Mutating a minibinder against p-hydroxylaminobenzoate lyase

A loop tyrosine is the landmark of this site on p-hydroxylaminobenzoate lyase, with several arginines nearby and two helices of a 73-residue minibinder resting against it. All structures and outcomes here are computer predictions, untested by experiment.

Target sequence: MTTDLHPAAETLITTASEFLAEVADLSVPLPTPTLLTPSPLTNQTNTPRTPGTSLETHLNASYGPGNRYYERFKSLILHALQENEPWLASDALDGPKYRRSRLLAPSERTRYFSITTVYMESIPEYRGQYHLHPYGEINCVIPVTEGAELKGMNGWQGAGWTSPAAGTHHYPEVRGGALVALFFLPAGRISYAASPEMEQPVCV

Starting binder: QRRRRASQRRMQALYRELKAIVEAEFGPDDDEAHGMVEEMLAPVGVDADEAALERLRKRVLRRIEELKRRRAR

Modelled complex:
């Protein structure tokens, strides 16, 4: 244990490293197509272990509420909120209702995903800055208010996961109360150069 | 609506400035340096005022300097 890292944050990072090793694979996928998929247009979408709708569906089916990883993230984060632990979403830019903390930069430990928490409240709605996910995102949605939801590329998501594919762009939006998003970015990359007028990738 | 577009413009201007600094200091392909800046800008809401963005700018510049010192070692 170091003096700079809360033990709960270290446990969360260790849990995230195990989770990411289990569910994500940014290496070359095995080529075993059963049906012809469209030729690559913007990114590869035939791999179930890279960000996108297929991974999002899988995570919500197999890693949602009740799953040991989801419950561990939820327990650590909700306890940290209740106890005002300084590692959780401590950097307030728009007042106490819109806060974030970067827990870990990309490194081999997390297979080159960054790890960040963000706390957001809807009053009556919250919308962050428009952005693009160059390599996608894996995002654990943890309601603080029961029923709070985060807007993903496929609609509003409560307790569970979103995983925007590479090249997607959107406003991050929250409704129904407060939540924490625990999000993982490949190589820690995000772009603020996109605008709503730009086309979305074919696969989101 | 007008507030959101003004906030987005200020955010994009800050983004361009910080990216230019990172490119000058670390080159265009340094994912760690670029990703650090991009991640720190991620939670800024559409209603962030100029003072909030200036505070963020100073924090990001401090982190850039810390990274520069670490790598010069």
């Amino acid at each position: 244990m170091t003096t700079d890292l809360h033990p709960a944050a270290e446990t969360l990072i260790t849990t995230a490293s195990e989770f990411l090793a289990e569910v994500a694979d940014l290496s070359v996928p095995l080529p075993t197509p059963t049906l012809l998929t469209p030729s690559p247009l913007t990114n590869q979408t035939n791999t179930p272990r890279t960000p996108g709708t297929s991974l999002e569906t899988h995570l919500n089916a197999s890693y949602g509420p009740g799953n040991r990883y989801y419950e561990r993230f939820k327990s650590l984060i909700l306890h940290a909120l209740q106890e005002n632990e300084p590692w959780l979403a401590s950097d307030a830019l728009d007042g106490p209702k819109y806060r974030r903390s970067r827990l870990l930069a990309p490194s081999e430990r997390t297979r080159y995903f960054s790890i960040t928490t963000v706390y957001m409240e809807s009053i009556p709605e919250y919308r962050g800055q428009y952005h693009l996910h160059p390599y996608g995102e894996i995002n654990c949605v943890i309601p603080v208010t029961e029923g709070a939801e985060l807007k993903g590329m496929n609609g509003w998501q409560g307790a569970g996961w979103t995983s925007p594919a590479a090249g997607t762009h959107h406003y991050p939006e929250v409704r129904g109360g407060a939540l924490v998003a625990l999000f993982f970015l490949p190589a820690g990359r995000i772009s603020y150069a996109a605008s709503p007028e730009m086309e979305q990738p074919v696969c989101v | 609506q007008r507030r959101r577009r003004a906030s987005q413009r200020r955010m994009q201007a800050l983004y361009r400035e910080l990216k230019a600094i990172v490119e000058a200091e670390f080159g265009p392909d340094d994912d760690e340096a670029h990703g650090m800046v991009e991640e720190m800008l991620a939670p800024v809401g559409v209603d962030a005022d100029e003072a909030a963005l200036e505070r963020l700018r100073k924090r990001v510049l401090r982190r850039i300097e810390e990274l520069k010192r670490r790598r010069a070692r």

That tyrosine is the target's Tyr192. Mutations are always in the binder, and each mutant is built on and compared with the current lead, initially the starting design.

1. A42R changes an alanine in helix 2 whose backbone hydrogen bonds to the target's Tyr192. It is predicted to weaken binding sharply, and no reliable pose emerges. Arginine is probably too large for a spot where the backbone comes so close to the target.

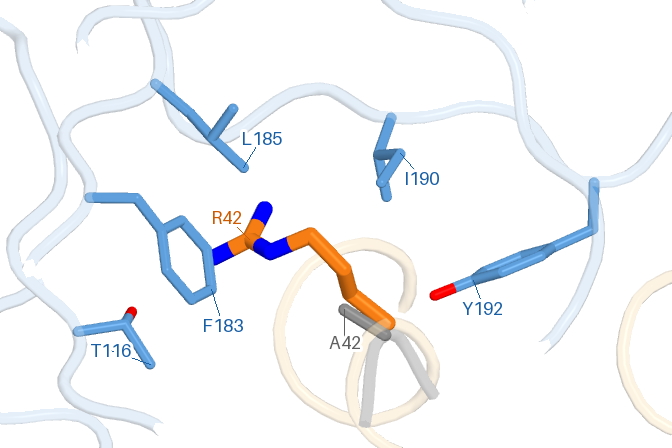
A42R near target Ile190 and Tyr192, with the old side chain gray, the new one orange and target residues blue. Dashes in these pictures mark polar contacts in a single prediction; the description keeps to bonds found in a majority of the models.

2. M36F/E38R alters two helix 2 residues. Met36 has no lasting target contact, while Glu38 forms a salt bridge with the target's Arg189 and hydrogen bonds to Ile190 and Tyr192. Computed binding goes far down, leaving the placement uncertain. Repulsion from Arg189 is a natural suspect, but the mutations are not separated.

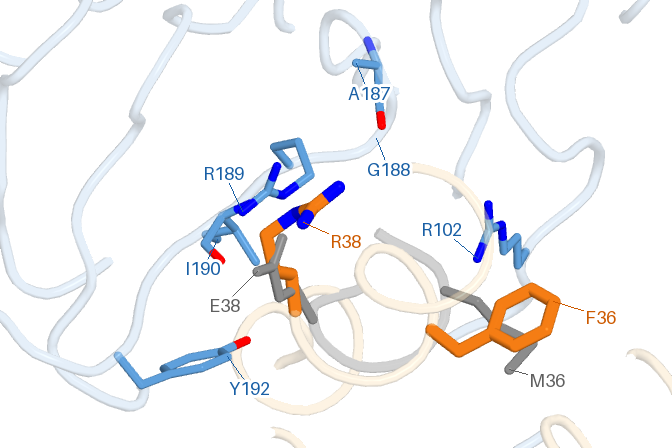
M36F/E38R with target Arg102, Arg189, Ile190 and Tyr192.

3. L41N replaces a helix 2 leucine lying against the target's Tyr192. The mutant is predicted to bind much more weakly and has no dependable pose. A small polar amide likely makes a poor cover for an aromatic ring.

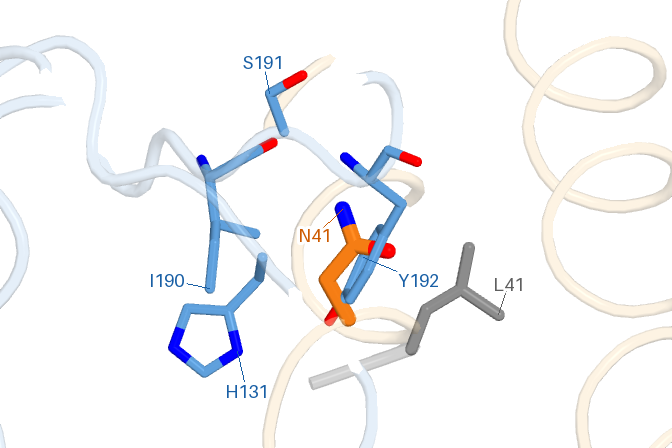
L41N beside target His131 and Tyr192.

4. M11K/L41M changes both Leu41 and Met11 of helix 1, which rests on the target's Gln129 and Tyr192. The pair is predicted to destabilize the complex severely, with no clear docking. Burying a lysine may be costly, though losing leucine's branched shape could also matter.

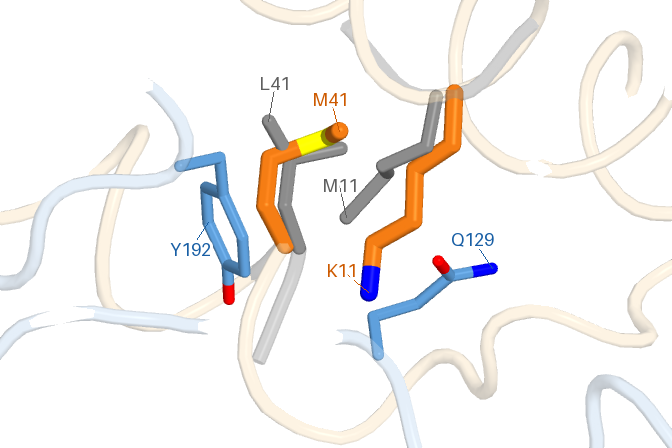
M11K/L41M with target Gln129 and Tyr192.

5. E38D shortens the glutamate that reaches the target's Arg189 and the Ile190 backbone. Computed binding goes down, and the pose becomes uncertain. Since the charge is unchanged, the missing methylene suggests that reach matters.

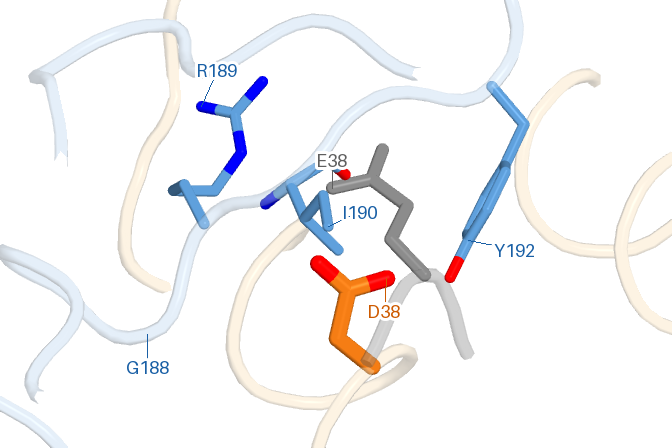
E38D near target Arg189, Ile190 and Tyr192.

6. E39L swaps out a helix 2 glutamate that lies on the target's Arg102 and hydrogen bonds through its backbone to Arg100. A large drop in binding is predicted, without a trustworthy pose. Leucine presumably cannot complement these arginines as an acid can.

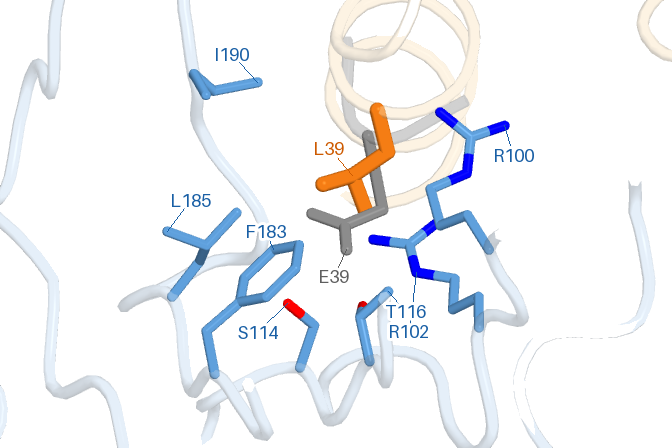
E39L among target Arg100, Arg102 and Thr116.

7. E39K puts a positive charge at the same position, beside the target's Arg100 and Arg102. This is predicted to weaken binding greatly, and the binder finds no convincing placement. Losing the acid may be enough, with repulsion a possible extra cost.

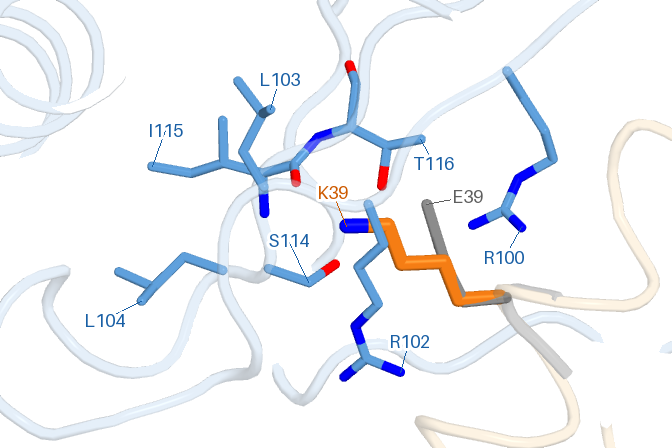
E39K with target Arg100, Arg102 and Ser114.

8. Q12I replaces a helix 1 glutamine that hydrogen bonds to the backbone of the target's Tyr192. Computed binding falls steeply, and no firm pose remains. Isoleucine's side chain cannot hydrogen bond, which may leave that backbone without a partner.

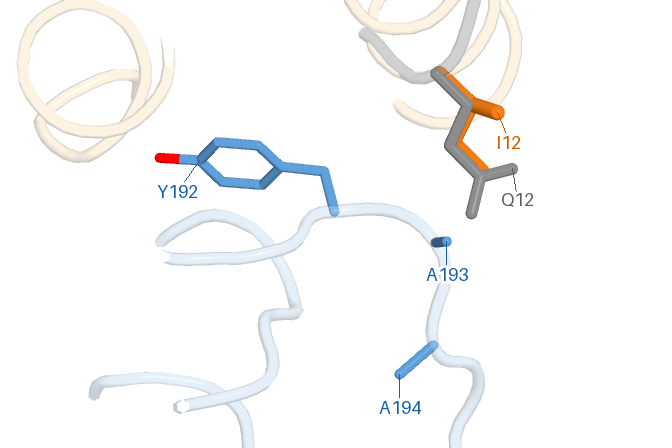
Q12I beside target Tyr192, Ala193 and Ala194.

9. Q8F enlarges a helix 1 residue that only grazes the target's Gln129, Tyr130, Tyr171 and Ala194. The mutant is predicted to bind far more weakly, with its position unresolved. Such light contacts hardly explain this, though the ring may not fit.

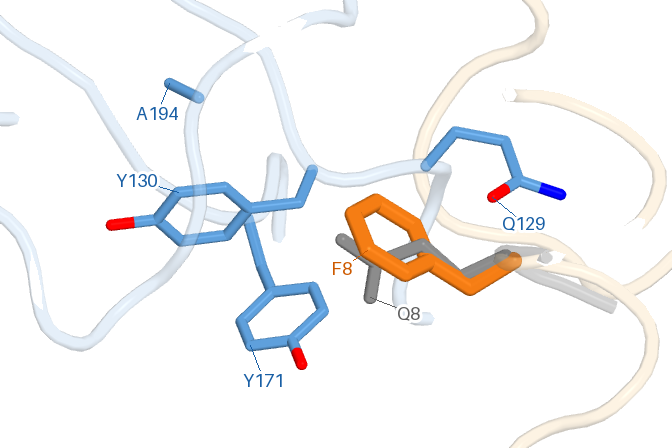
Q8F near target Gln129, Tyr130, Tyr171 and Ala194.

10. L56V trims a helix 3 leucine that sits against the target's Leu93. It is predicted to strengthen binding, and the mutant becomes the current lead. Val56 only brushes Leu93, so the contacts do not explain the gain; perhaps the smaller side chain lets its neighbors settle.

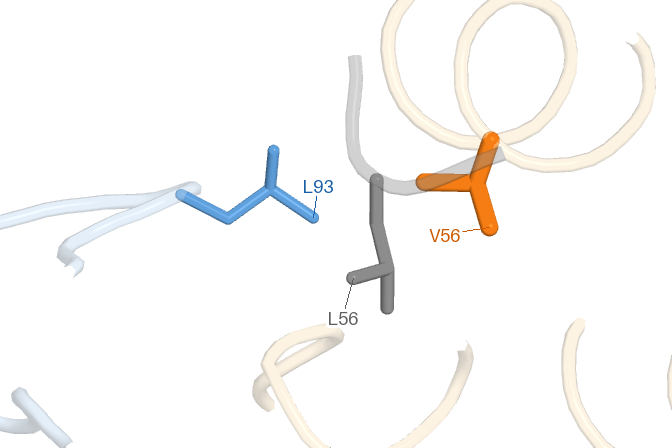
L56V next to target Leu93.

11. P43L replaces a proline at the end of helix 2, which in the current lead touches the target's Leu93. Computed binding goes up substantially, so this mutation is carried forward too. Leu43 packs against Asp91, Ala92 and Arg100, and the binder's Arg55 gains a salt bridge to the target's Asp94 as Gly45 loses its backbone bond to that residue. Leucine probably fills this space better, and removing proline may also relax the helix.

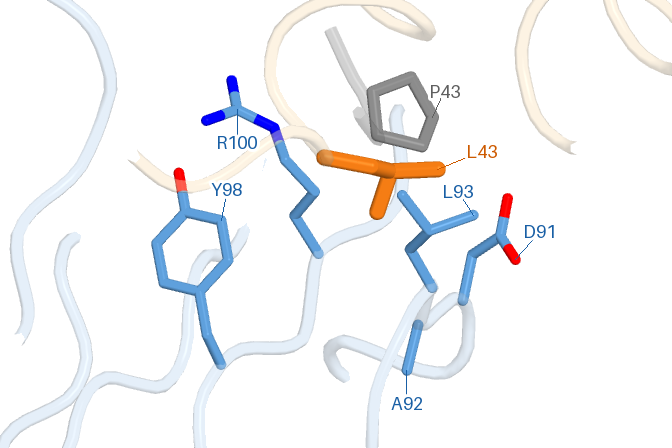
P43L with target Asp91, Ala92, Leu93 and Arg100.

12. E39Q neutralizes Glu39, which now forms salt bridges with the target's Arg100 and Arg102. It is predicted to destabilize the complex heavily, and no credible pose is found. Glutamine keeps nearly the same shape, so together with the leucine and lysine mutants this points to a need for negative charge.

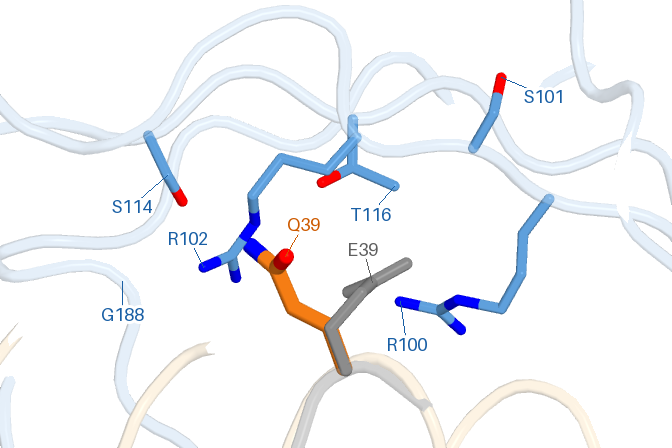
E39Q near target Arg100, Arg102 and Thr116.

13. L41K introduces a charge where Leu41 meets the target's Tyr192. Much weaker binding is predicted, and the docking is indeterminate. As with asparagine, a polar group seems ill suited to this hydrophobic contact.

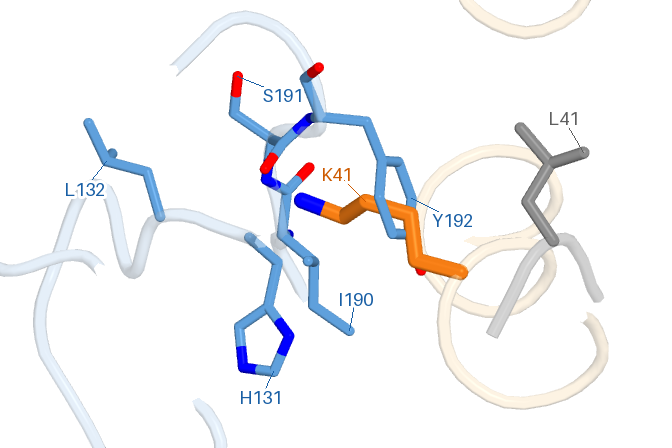
L41K with target His131, Leu132 and Tyr192.

14. D31I removes a helix 2 aspartate that touches the target's Ala187 and pairs with Arg189. Computed binding is essentially unchanged, and the current lead stays. Ile31 keeps only the Ala187 contact, while the binder's Gln8 gains a hydrogen bond to Ser195 and Gln12 loses its bond to Tyr192. The salt bridge looks dispensable, perhaps because Glu38 also pairs with Arg189.

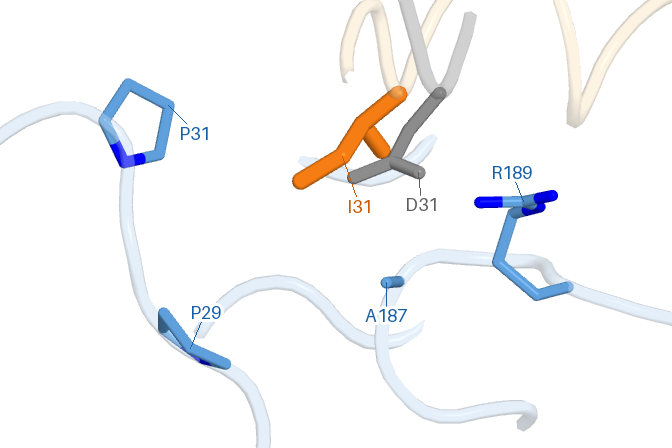
D31I beside target Ala187 and Arg189.

15. Q8M/V46L changes the lightly touching Gln8 and the loop residue Val46, which shares a backbone hydrogen bond with the target's Arg127 and packs on it, Gln129 and Tyr171. The mutant is predicted to bind much more weakly and lacks a well-defined pose. Crowding is plausible, but either mutation could be responsible.

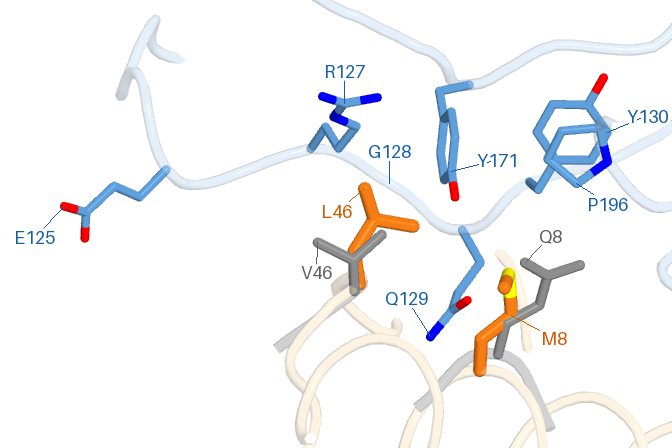
Q8M/V46L among target Arg127, Gln129, Tyr130 and Tyr171.

16. A42G/G45P changes Ala42, which now touches the target's Arg100 and hydrogen bonds through its backbone to Tyr98 and Tyr192, and the loop's Gly45, whose backbone bonds to Gln129. The pair is predicted to stabilize the complex and joins the current lead. Those hydrogen bonds persist, the binder's Glu39 gains one to Thr116, and Val46 no longer packs on Gln129. Glycine may ease a tight fit and proline may stiffen the loop, but neither is tested alone.

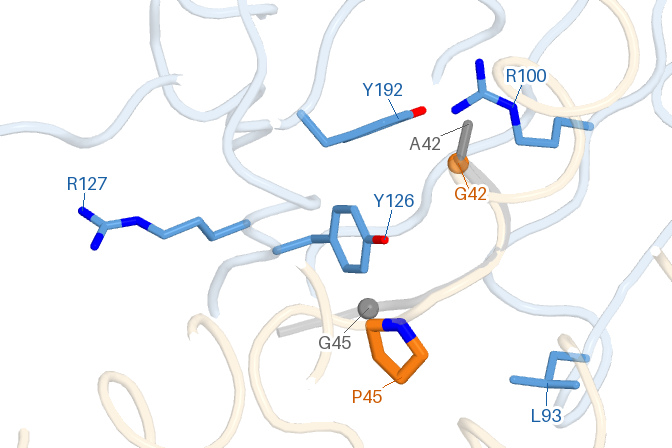
A42G/G45P with target Leu93, Arg100, Arg127 and Tyr192.

17. E38D is tried on this newer lead, where Glu38 still engages the target's Arg189, Ile190 and Tyr192. Computed binding goes down again. Asp38 keeps the salt bridge but loses the hydrogen bonds to Ile190 and Tyr192. The binder shifts, pulling its Met11 off Gln129 and Tyr192, and new polar contacts from its Arg4, Tyr15 and Asp31 apparently fail to compensate. Glutamate's length seems necessary to reach the arginine and the backbone together.

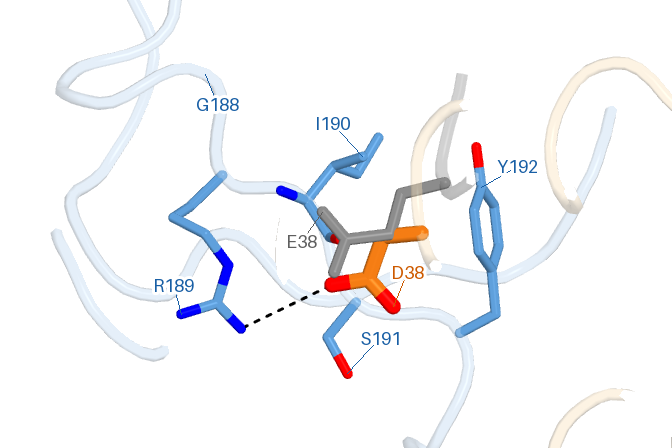
E38D alongside target Arg189, Ile190, Ser191 and Tyr192.

18. R59H replaces a helix 3 arginine paired with the target's Asp91. This is predicted to weaken binding. His59 makes no persistent contact, the binder's Leu43 moves from Ala92 to Leu93, and its Gly35 and Val46 lose touch with Arg102 and Tyr171, respectively. Histidine, shorter and mostly neutral, probably cannot sustain the salt bridge.

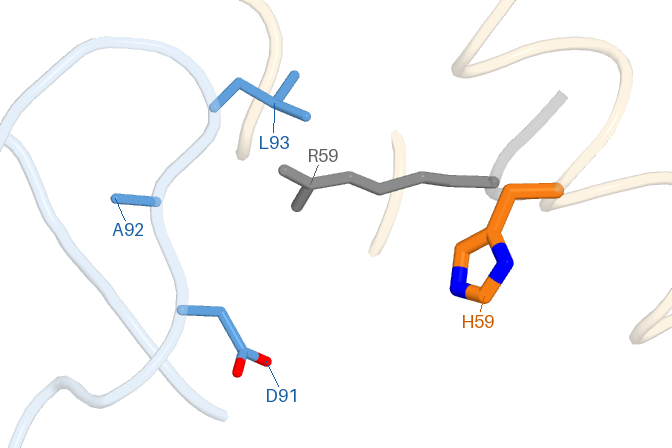
R59H near target Asp91, Ala92 and Leu93.

The best design overall carries A42G/P43L/G45P/L56V. It has a confidently modelled interface and is predicted to bind far more tightly than the starting design.

Final binder: QRRRRASQRRMQALYRELKAIVEAEFGPDDDEAHGMVEEMLGLVPVDADEAALERVRKRVLRRIEELKRRRAR

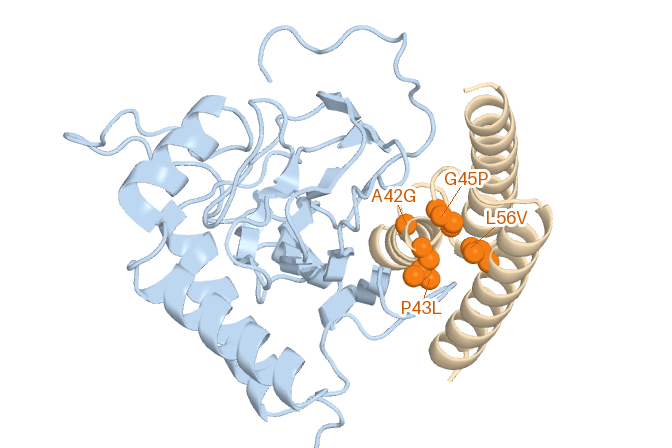
The final complex, with the target pale blue, the binder pale orange and side chains that differ from the start as orange spheres.

The predictions favor a binder that surrounds the target's Tyr192, with hydrophobic Leu41 and Met11 against it and polar Gln12 at the neighboring backbone. They favor glutamate at binder position 38, long enough to reach both Arg189 and the Ile190 backbone, and an acid at 39 facing Arg100 and Arg102. Binder position 31 is more forgiving.

Around the target's Asp91 to Asp94, the preferred binder has leucine at 43, the smaller valine at 56, and arginines at 55 and 59 to meet the aspartates. Glycine at 42 with proline at 45 is favored as a pair. On these predictions, avoid a long charged side chain at binder position 42, polar residues at 41, a shortened acid at 38, loss of charge at 39 or 59, isoleucine at 12 and a bulky ring at 8.